# Mutations in a minibinder against a YfiH family protein

The target is a YfiH family protein from Bacteriovoracales.

Target sequence: MSKLLFHKQLGDYSFEVYDDRPNFDVVQVNQIHSDIVIKSHQASLDCDADGIYTTNLETPLAIRTADCLPVILIGRNGVANIHAGWRGVQSKIVQSHELKELDAYLAFIGPHIRVKNYEVGEDFKKNFPHSSHFEGVNFNMEAEIIDQLRNHYHNIEIQTCDICTFENEEFNSYRRNKTEKRNWNIIKRI

Starting binder sequence: METPRERRAREMFDELFRLLRRRGGRRSPAFQALARQYYEEFVEKGEAVEDDEDGADLIRLVKRAR

Structure prediction before any mutation:
């Protein structure tokens, strides 16, 4: 049975993280580390995408992670759940034009690997040649995506949590032990 | 410093992700051919590129391309 690891109320929505697939139906996609977002009613495991959005949330939206960033967008017209690993950050998935429909005013960044534990090789810096978010050989994906959100959305409020999936052993972390397990990041209507 | 074989693996790995984001995605003939080659040459031999979740997810995707 899956365990609820984290909960945050975001207006009329609940953000929840489970250590395994929850026992209710969810909308999900085949995550390929892209910048592709798709509308919920068109989404399935046959669809290659890394974000799901809707103007009318019915079935909860699921994004699976094990150190990558889960980003929730709350807008006046709807909601999105987004998977952002470093390739998604590089390709600026949170700035995808489809997300404009939401009129987003709040972004919540859920549990992920934090900069202290995200050591990358020197060669990795070529993927972000203009970023100021390297701390030695460690990359701050959270800071990078926060800049992308601020540069794209007018006056968006950004909230994060202080949970590192690598450090908190209740969460699944690929970098910690190469697990096949995933954290299930869920956005649902209250 | 990476060896020539490691560079070849990384170049194929990076190209596979590039192809995933193009028209046709994982169903394109280019992706299918390169995925089979990467799987047979590196994944089967335990020499897959290590890149956190990206590496693990690509292994899953190239297995499905077979």
């Amino acid at each position: 049975m899956s365990k609820l690891l984290f909960h945050k109320q975001l207006g009329d929505y609940s953000f929840e993280v489970y250590d395994d697939r929850p026992n209710f139906d969810v909308v999900q996609v085949n995550q390929i580390h892209s910048d592709i977002v798709i509308k919920s009613h068109q989404a399935s495991l046959d669809c290659d995408a890394d974000g799901i959005y809707t103007t009318n949330l019915e079935t909860p939206l699921a994004i699976r992670t094990a150190d990558c960033l889960p980003v929730i967008l709350i807008g006046r017209n709807g909601v999105a759940n987004i998977h952002a690993g470093w390739r998604g950050v590089q390709s600026k998935i949170v700035q995808s034009h489809e997300l404009k429909e939401l009129d987003a005013y709040l972004a919540f960044i859920g549990p992920h690997i934090r900069v202290k534990n995200y050591e990358v090789g020197e060669d990795f810096k070529k993927n972000f040649p203009h970023s100021s978010h390297f701390e030695g050989v460690n990359f701050n994906m959270e800071a990078e995506i926060i800049d992308q959100l601020r540069n794209h959305y007018h006056n968006i409020e950004i909230q994060t949590c202080d949970i590192c999936t690598f450090e908190n052993e209740e969460f699944n972390s690929y970098r910690r032990n190469k697990t096949e397990k995933r954290n299930w990041n869920i956005i649902k209507r209250i | 410093m990476e060896t020539p074989r490691e560079r070849r693996a990384r170049e194929m790995f990076d190209e596979l992700f590039r192809l995933l984001r193009r028209r046709g995605g994982r169903r394109s003939p280019a992706f299918q051919a390169l995925a089979r080659q990467y799987y047979e040459e590196f994944v089967e031999k335990g020499e897959a590129v290590e890149d956190d979740e990206d590496g693990a997810d690509l292994i899953r995707l190239v297995k499905r391309a077979r």

All structures and binding effects here are computed, and none has been tested by experiment.

## Aspartate 51 to phenylalanine

Predicted binding is reduced, and the starting design remains the incumbent. Asp51, in a binder loop, forms a salt bridge with target Arg87, whereas phenylalanine only grazes target Arg175. An acid probably suits these positively charged surroundings better than a nonpolar ring.

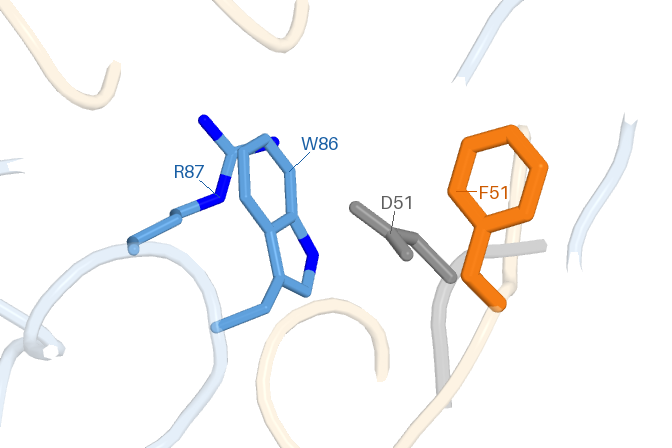
Aspartate 51 (gray) to phenylalanine (orange), with target Trp86 and Arg87 in blue. Each close-up shows one of several predicted models, with close polar atoms joined by dashes; the text follows the consensus of the predictions, so the two can differ.

## Arginine 26 to leucine

This mutant is less likely to bind, by the model, and is set aside. The binder's loop residue Arg26 rests against target Asp48 and pairs with its charge; leucine hardly reaches Asp48 or target Asn30. Binder Arg27 takes over the salt bridge, so the cost may lie in placing a purely hydrocarbon side chain beside a polar surface.

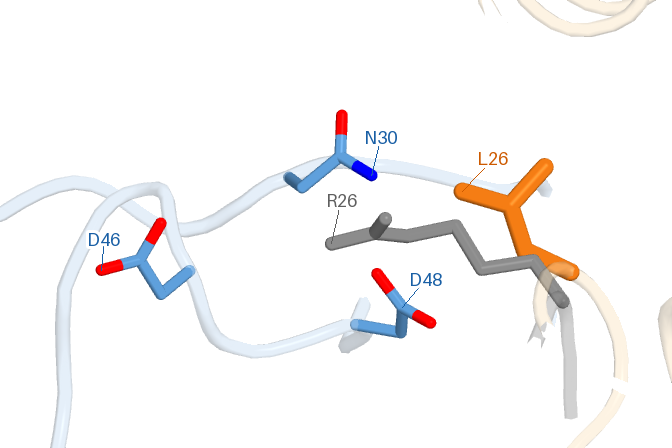
Arginine 26 to leucine, with target Asn30, Asp46 and Asp48.

## Arginine 26 to tyrosine

The mutation brings a predicted gain, and Tyr26 joins the incumbent. The ring stays against target Asp48 while binder Arg27 supplies the salt bridge, an arrangement that plausibly preserves both packing and charge pairing. Binder Arg21 and Arg23 also pick up target Gln90 and Glu98, respectively, although binder Asp14 loses its bridge to target Arg87.

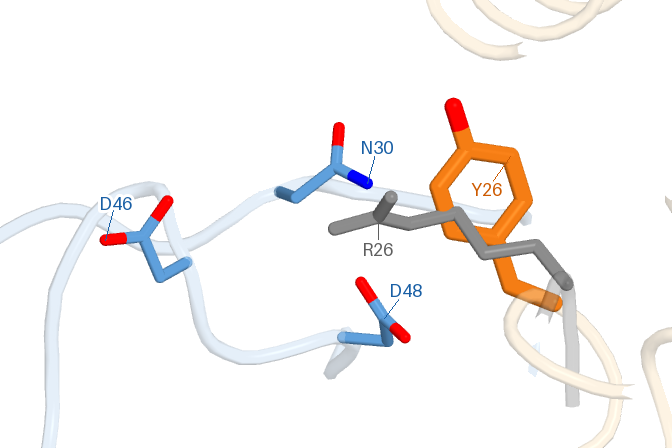
Arginine 26 to tyrosine, with target Asn30, Asp46 and Asp48.

## Glutamate 53 to tyrosine

A large predicted loss follows, and Glu53 stays. From the binder's third helix, glutamate nestles against target Thr65, Ala66 and Cys68 and hydrogen bonds to the backbone of Ala66, Asp67 and Cys68. Tyrosine instead lies against target Trp86, Val120 and Phe124, and the binder shifts. A carboxylate can accept hydrogen bonds from a run of backbone amides, which a phenol probably cannot imitate.

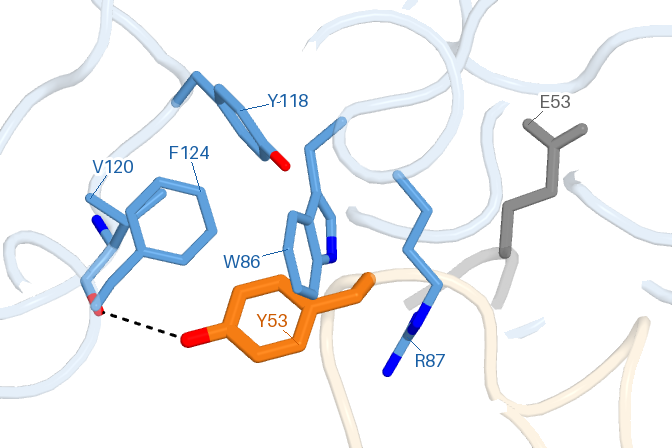
Glutamate 53 to tyrosine, with the old binder overlaid on the new pose and target Trp86, Val120 and Phe124 shown.

## Glutamate 50 to proline

Predicted binding is improved, and Pro50 is carried forward. This binder loop position trades a salt bridge with target Lys178 for backbone hydrogen bonds to target Tyr174 and Lys178. Binder Asp51 switches from target Arg87 to Lys178, while binder Glu53 and Asp54 gain hydrogen bonds to target His83 and Trp86, respectively. Proline restricts the backbone and may hold the loop in a shape that seats its neighbors well.

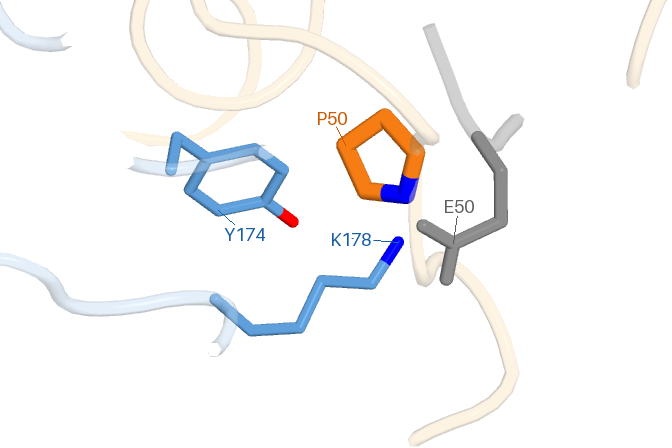
Glutamate 50 to proline, with target Tyr174 and Lys178.

## Tyrosine 26 to arginine

The reversion leaves predicted binding essentially unchanged, so the incumbent keeps Tyr26. Arginine still lies against target Asp48 and reclaims the salt bridge from binder Arg27, which may be an even trade. The contacts do not explain why tyrosine's earlier advantage disappears with Pro50 present.

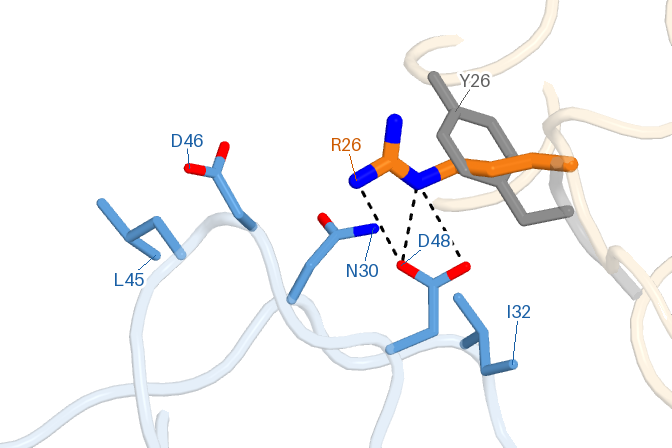
Tyrosine 26 to arginine, with target Asn30, Asp46 and Asp48.

## Arginine 60 to glutamine

This mutation is computed to be favorable, and the mutant becomes the incumbent. Arg60, in the binder's third helix, hydrogen bonds to the backbone of target Glu180 but sits close to the target's Arg64 and Arg182. Neutral glutamine only brushes Glu180. Relief of repulsion between positive charges apparently outweighs the lost bond, and a new salt bridge from binder Arg27 to target Asp46 may contribute.

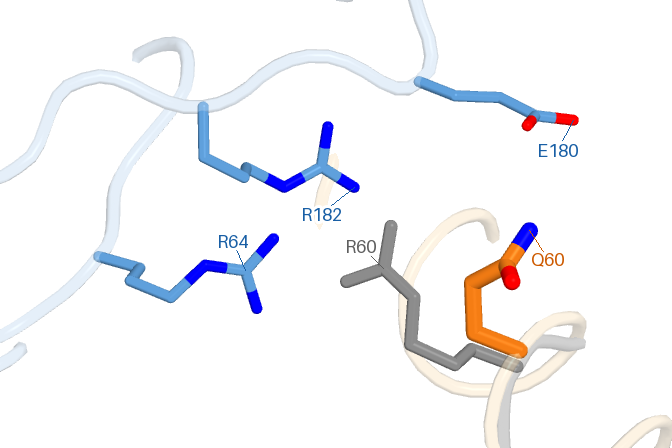
Arginine 60 to glutamine, with target Arg64, Glu180 and Arg182.

## Tyrosine 26 to leucine

The result is a predicted loss, and tyrosine is retained. A backbone hydrogen bond to target Asp48 gives way to simple packing, and binder Arg27 lets go of target Asp46. Leucine now trails both arginine and tyrosine, suggesting that this acidic patch prefers a long side chain with a polar end.

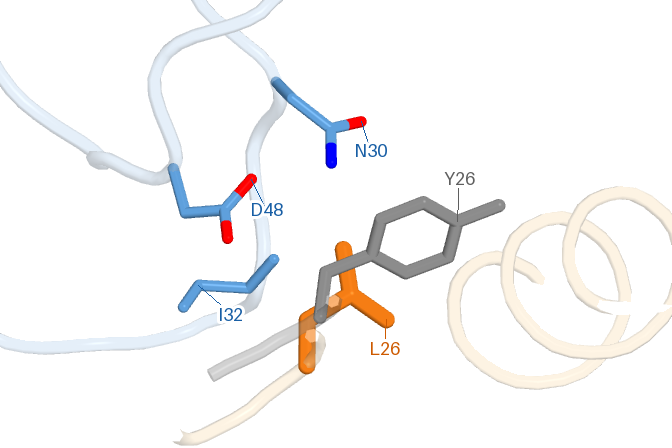
Tyrosine 26 to leucine, with target Asn30, Ile32 and Asp48.

## Lysine 63 to isoleucine

By the model, this mutant is less likely to bind, so Lys63 stays. The lysine reaches from the binder's third helix to form a salt bridge with target Glu180. Isoleucine, shorter and uncharged, finds no lasting partner, and the missing charge pair is the likely cost.

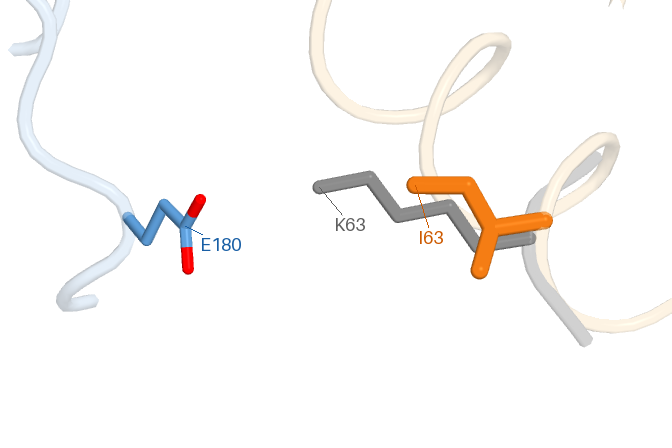
Lysine 63 to isoleucine, with target Glu180.

## Aspartate 51 to phenylalanine, alongside Pro50

On the present incumbent, the mutation greatly reduces predicted binding and is dropped. Either residue makes a backbone hydrogen bond to target Arg175, but with phenylalanine, binder Asp52 loses its salt bridge to that arginine. Binder Tyr26 and Arg27 also lose polar contacts. The ring may unsettle an acidic loop that faces a basic part of the target.

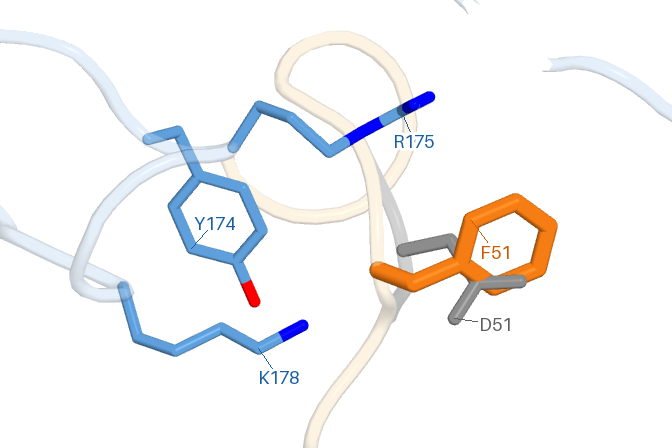
Aspartate 51 to phenylalanine, with target Tyr174, Arg175 and Lys178.

## Glutamate 53 to arginine

The charge reversal is computed to be strongly unfavorable, and the incumbent stands. Binder Glu53 hydrogen bonds to target His83 and the backbone from Ala66 to Cys68. The mutant cannot be placed reliably on the target, so its contacts are unknown. Arginine is longer and donates hydrogen bonds, presumably a poor match for a site that suits an acceptor.

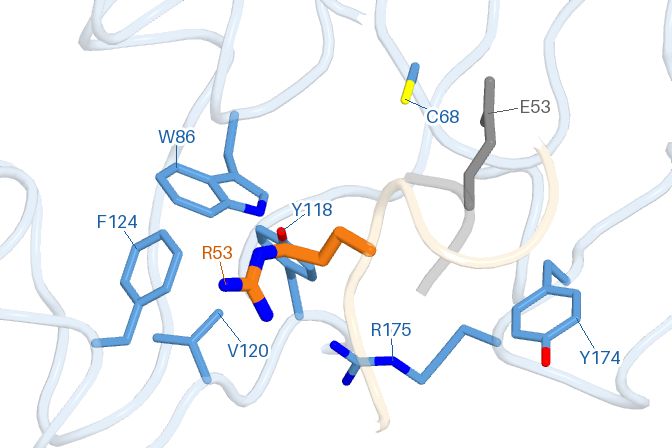
Glutamate 53 to arginine, overlaid on the earlier design's pose, with target Cys68, Trp86, Tyr118 and Arg175.

## Phenylalanine 17 to aspartate

Predicted binding is sharply reduced, and Phe17 is kept. In the binder's first helix, the ring lies against target Arg87, while aspartate forms a salt bridge with the same residue. A broad aromatic face seems to be worth more here than a charge pair, perhaps because a short acid covers less surface and is costly to strip of water.

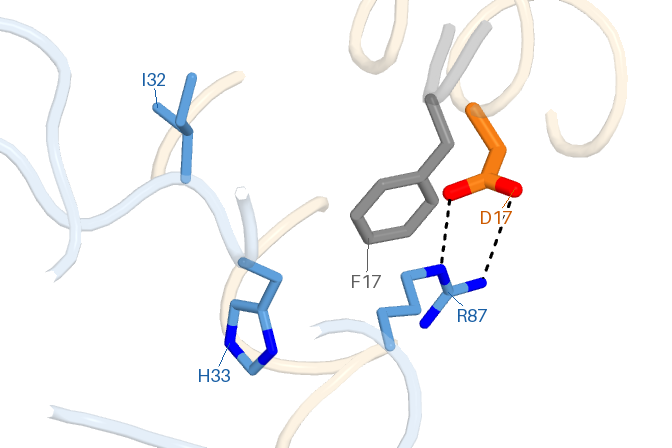
Phenylalanine 17 to aspartate, with target Ile32, His33 and Arg87.

## Alanine 56 to leucine

This mutant shows a large predicted loss and is not adopted. Ala56, in the binder's third helix, sits against target Tyr174. Leucine also touches target Glu180 and Arg182, while binder Tyr26 and Arg27 lose their bonds to target Asp48 and Asp46. The added bulk may crowd charged groups and keep the helix from settling closely.

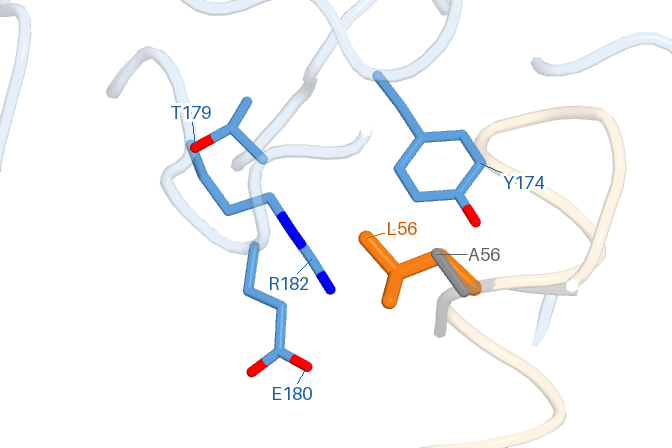
Alanine 56 to leucine, with target Tyr174, Glu180 and Arg182.

## Arginine 21 to serine

Predicted binding is about the same, and the incumbent keeps Arg21. This residue of the binder's first helix lies near the like charge of target Arg87; serine makes no persistent contact. Binder Tyr26 and Arg27 again lose their bonds to target Asp48 and Asp46. Reduced repulsion may offset that, or those bonds may matter little, and either way they seem unlikely to explain the large losses in other mutants.

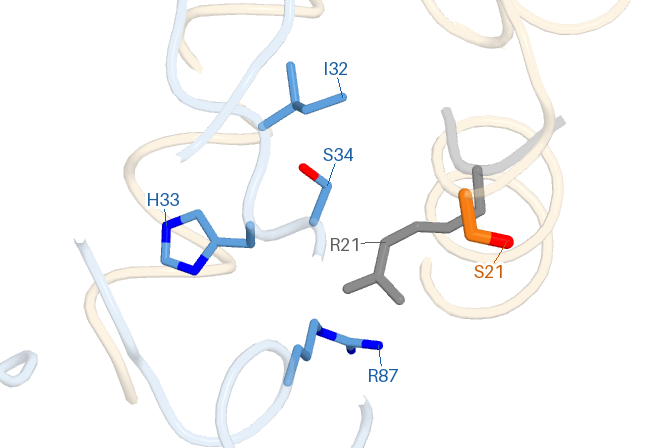
Arginine 21 to serine, with target Ile32, His33, Ser34 and Arg87.

## Glutamate 53 to tryptophan

The model rates this mutant far less likely to bind, and glutamate remains. No trustworthy placement of the binder emerges, leaving no new contacts to compare. The indole is probably too bulky for the site at target Ala66 to Cys68, and it cannot accept hydrogen bonds as a carboxylate does.

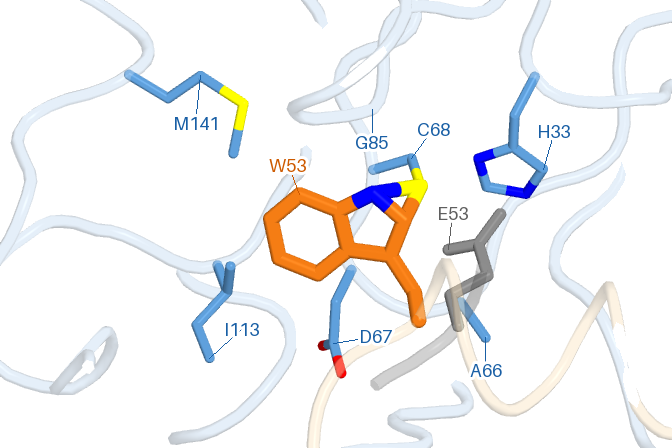
Glutamate 53 to tryptophan, with target His33, Ala66, Asp67 and Cys68.

## Alanine 56 to histidine

Histidine is computed to be highly unfavorable, so Ala56 stays. It keeps alanine's contact with target Tyr174, reaches target Glu180 and hydrogen bonds to target Arg182, while binder Arg27 parts from target Asp46. That a polar ring shares leucine's fate despite a new hydrogen bond points to size as the likely problem.

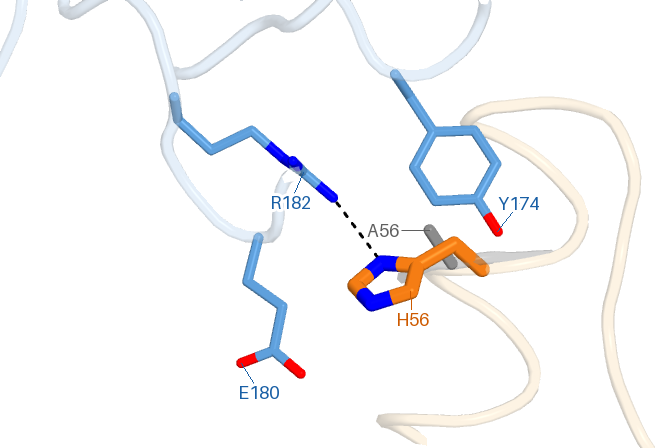
Alanine 56 to histidine, with target Tyr174, Glu180 and Arg182.

## Alanine 56 to phenylalanine

The mutation gives a large predicted loss, leaving the incumbent in place. The ring extends beyond target Tyr174 to Glu180 and Arg182. Meanwhile binder Asp51 loses its backbone hydrogen bond to target Arg175, and binder Glu53 its bond to target His83. Making room for the ring appears to disturb nearby anchors.

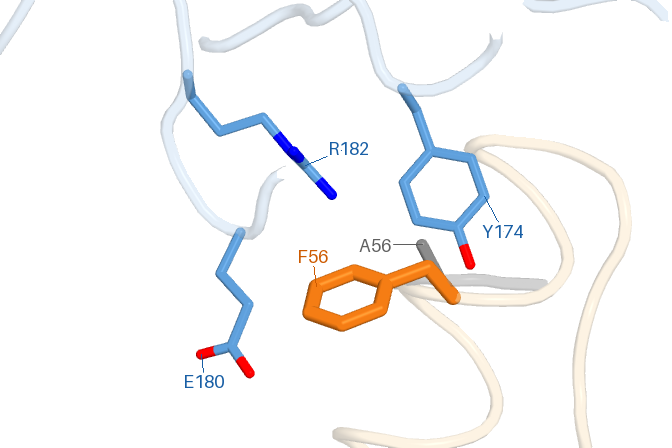
Alanine 56 to phenylalanine, with target Tyr174, Glu180 and Arg182.

## The final design

The best design carries arginine 26 to tyrosine, glutamate 50 to proline and arginine 60 to glutamine. Its predicted binding is greatly improved over the start, and its interface is modeled with confidence.

Final binder sequence: METPRERRAREMFDELFRLLRRRGGYRSPAFQALARQYYEEFVEKGEAVPDDEDGADLIQLVKRAR

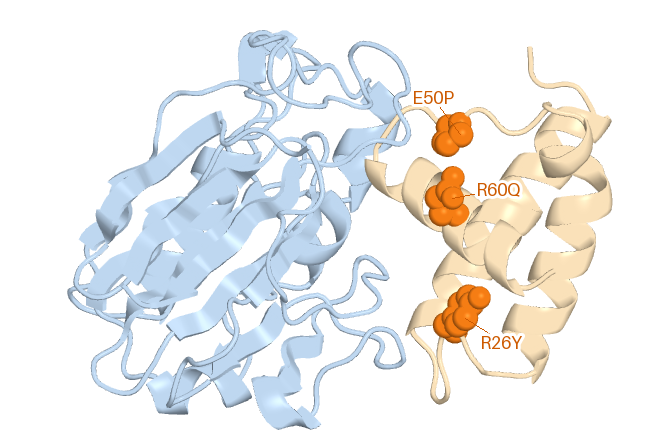
The final complex, with the target pale blue, the binder pale orange and side chains that differ from the start as orange spheres.

## What the target wants from a binder

The predictions favor glutamate at binder position 53, bonded to target His83 and the backbone from Ala66 to Cys68. They also favor a small alanine at 56 against target Tyr174 and an aromatic ring at 17 against target Arg87. The binder loop leading into the third helix does best with proline at 50 and aspartate at 51.

Elsewhere on the binder, the model prefers neutral glutamine at 60, lysine at 63 opposite target Glu180, and tyrosine or arginine at 26 beside target Asp48. Position 21 tolerates arginine or serine. Binder Asp52, Asp54 and Asp57 pair with target Arg175, Arg87 and Arg182, respectively, and binder Leu20 covers target Ile32, though no mutant tests these positions.

The changes to avoid, by these predictions, are aromatic or positive side chains at 53, bulk at 56, aspartate at 17, a positive charge at 60, and nonpolar replacements at 26, 51 and 63. An added contact is a poor guide on its own: the model favors matching the size and charge of each side chain to its site.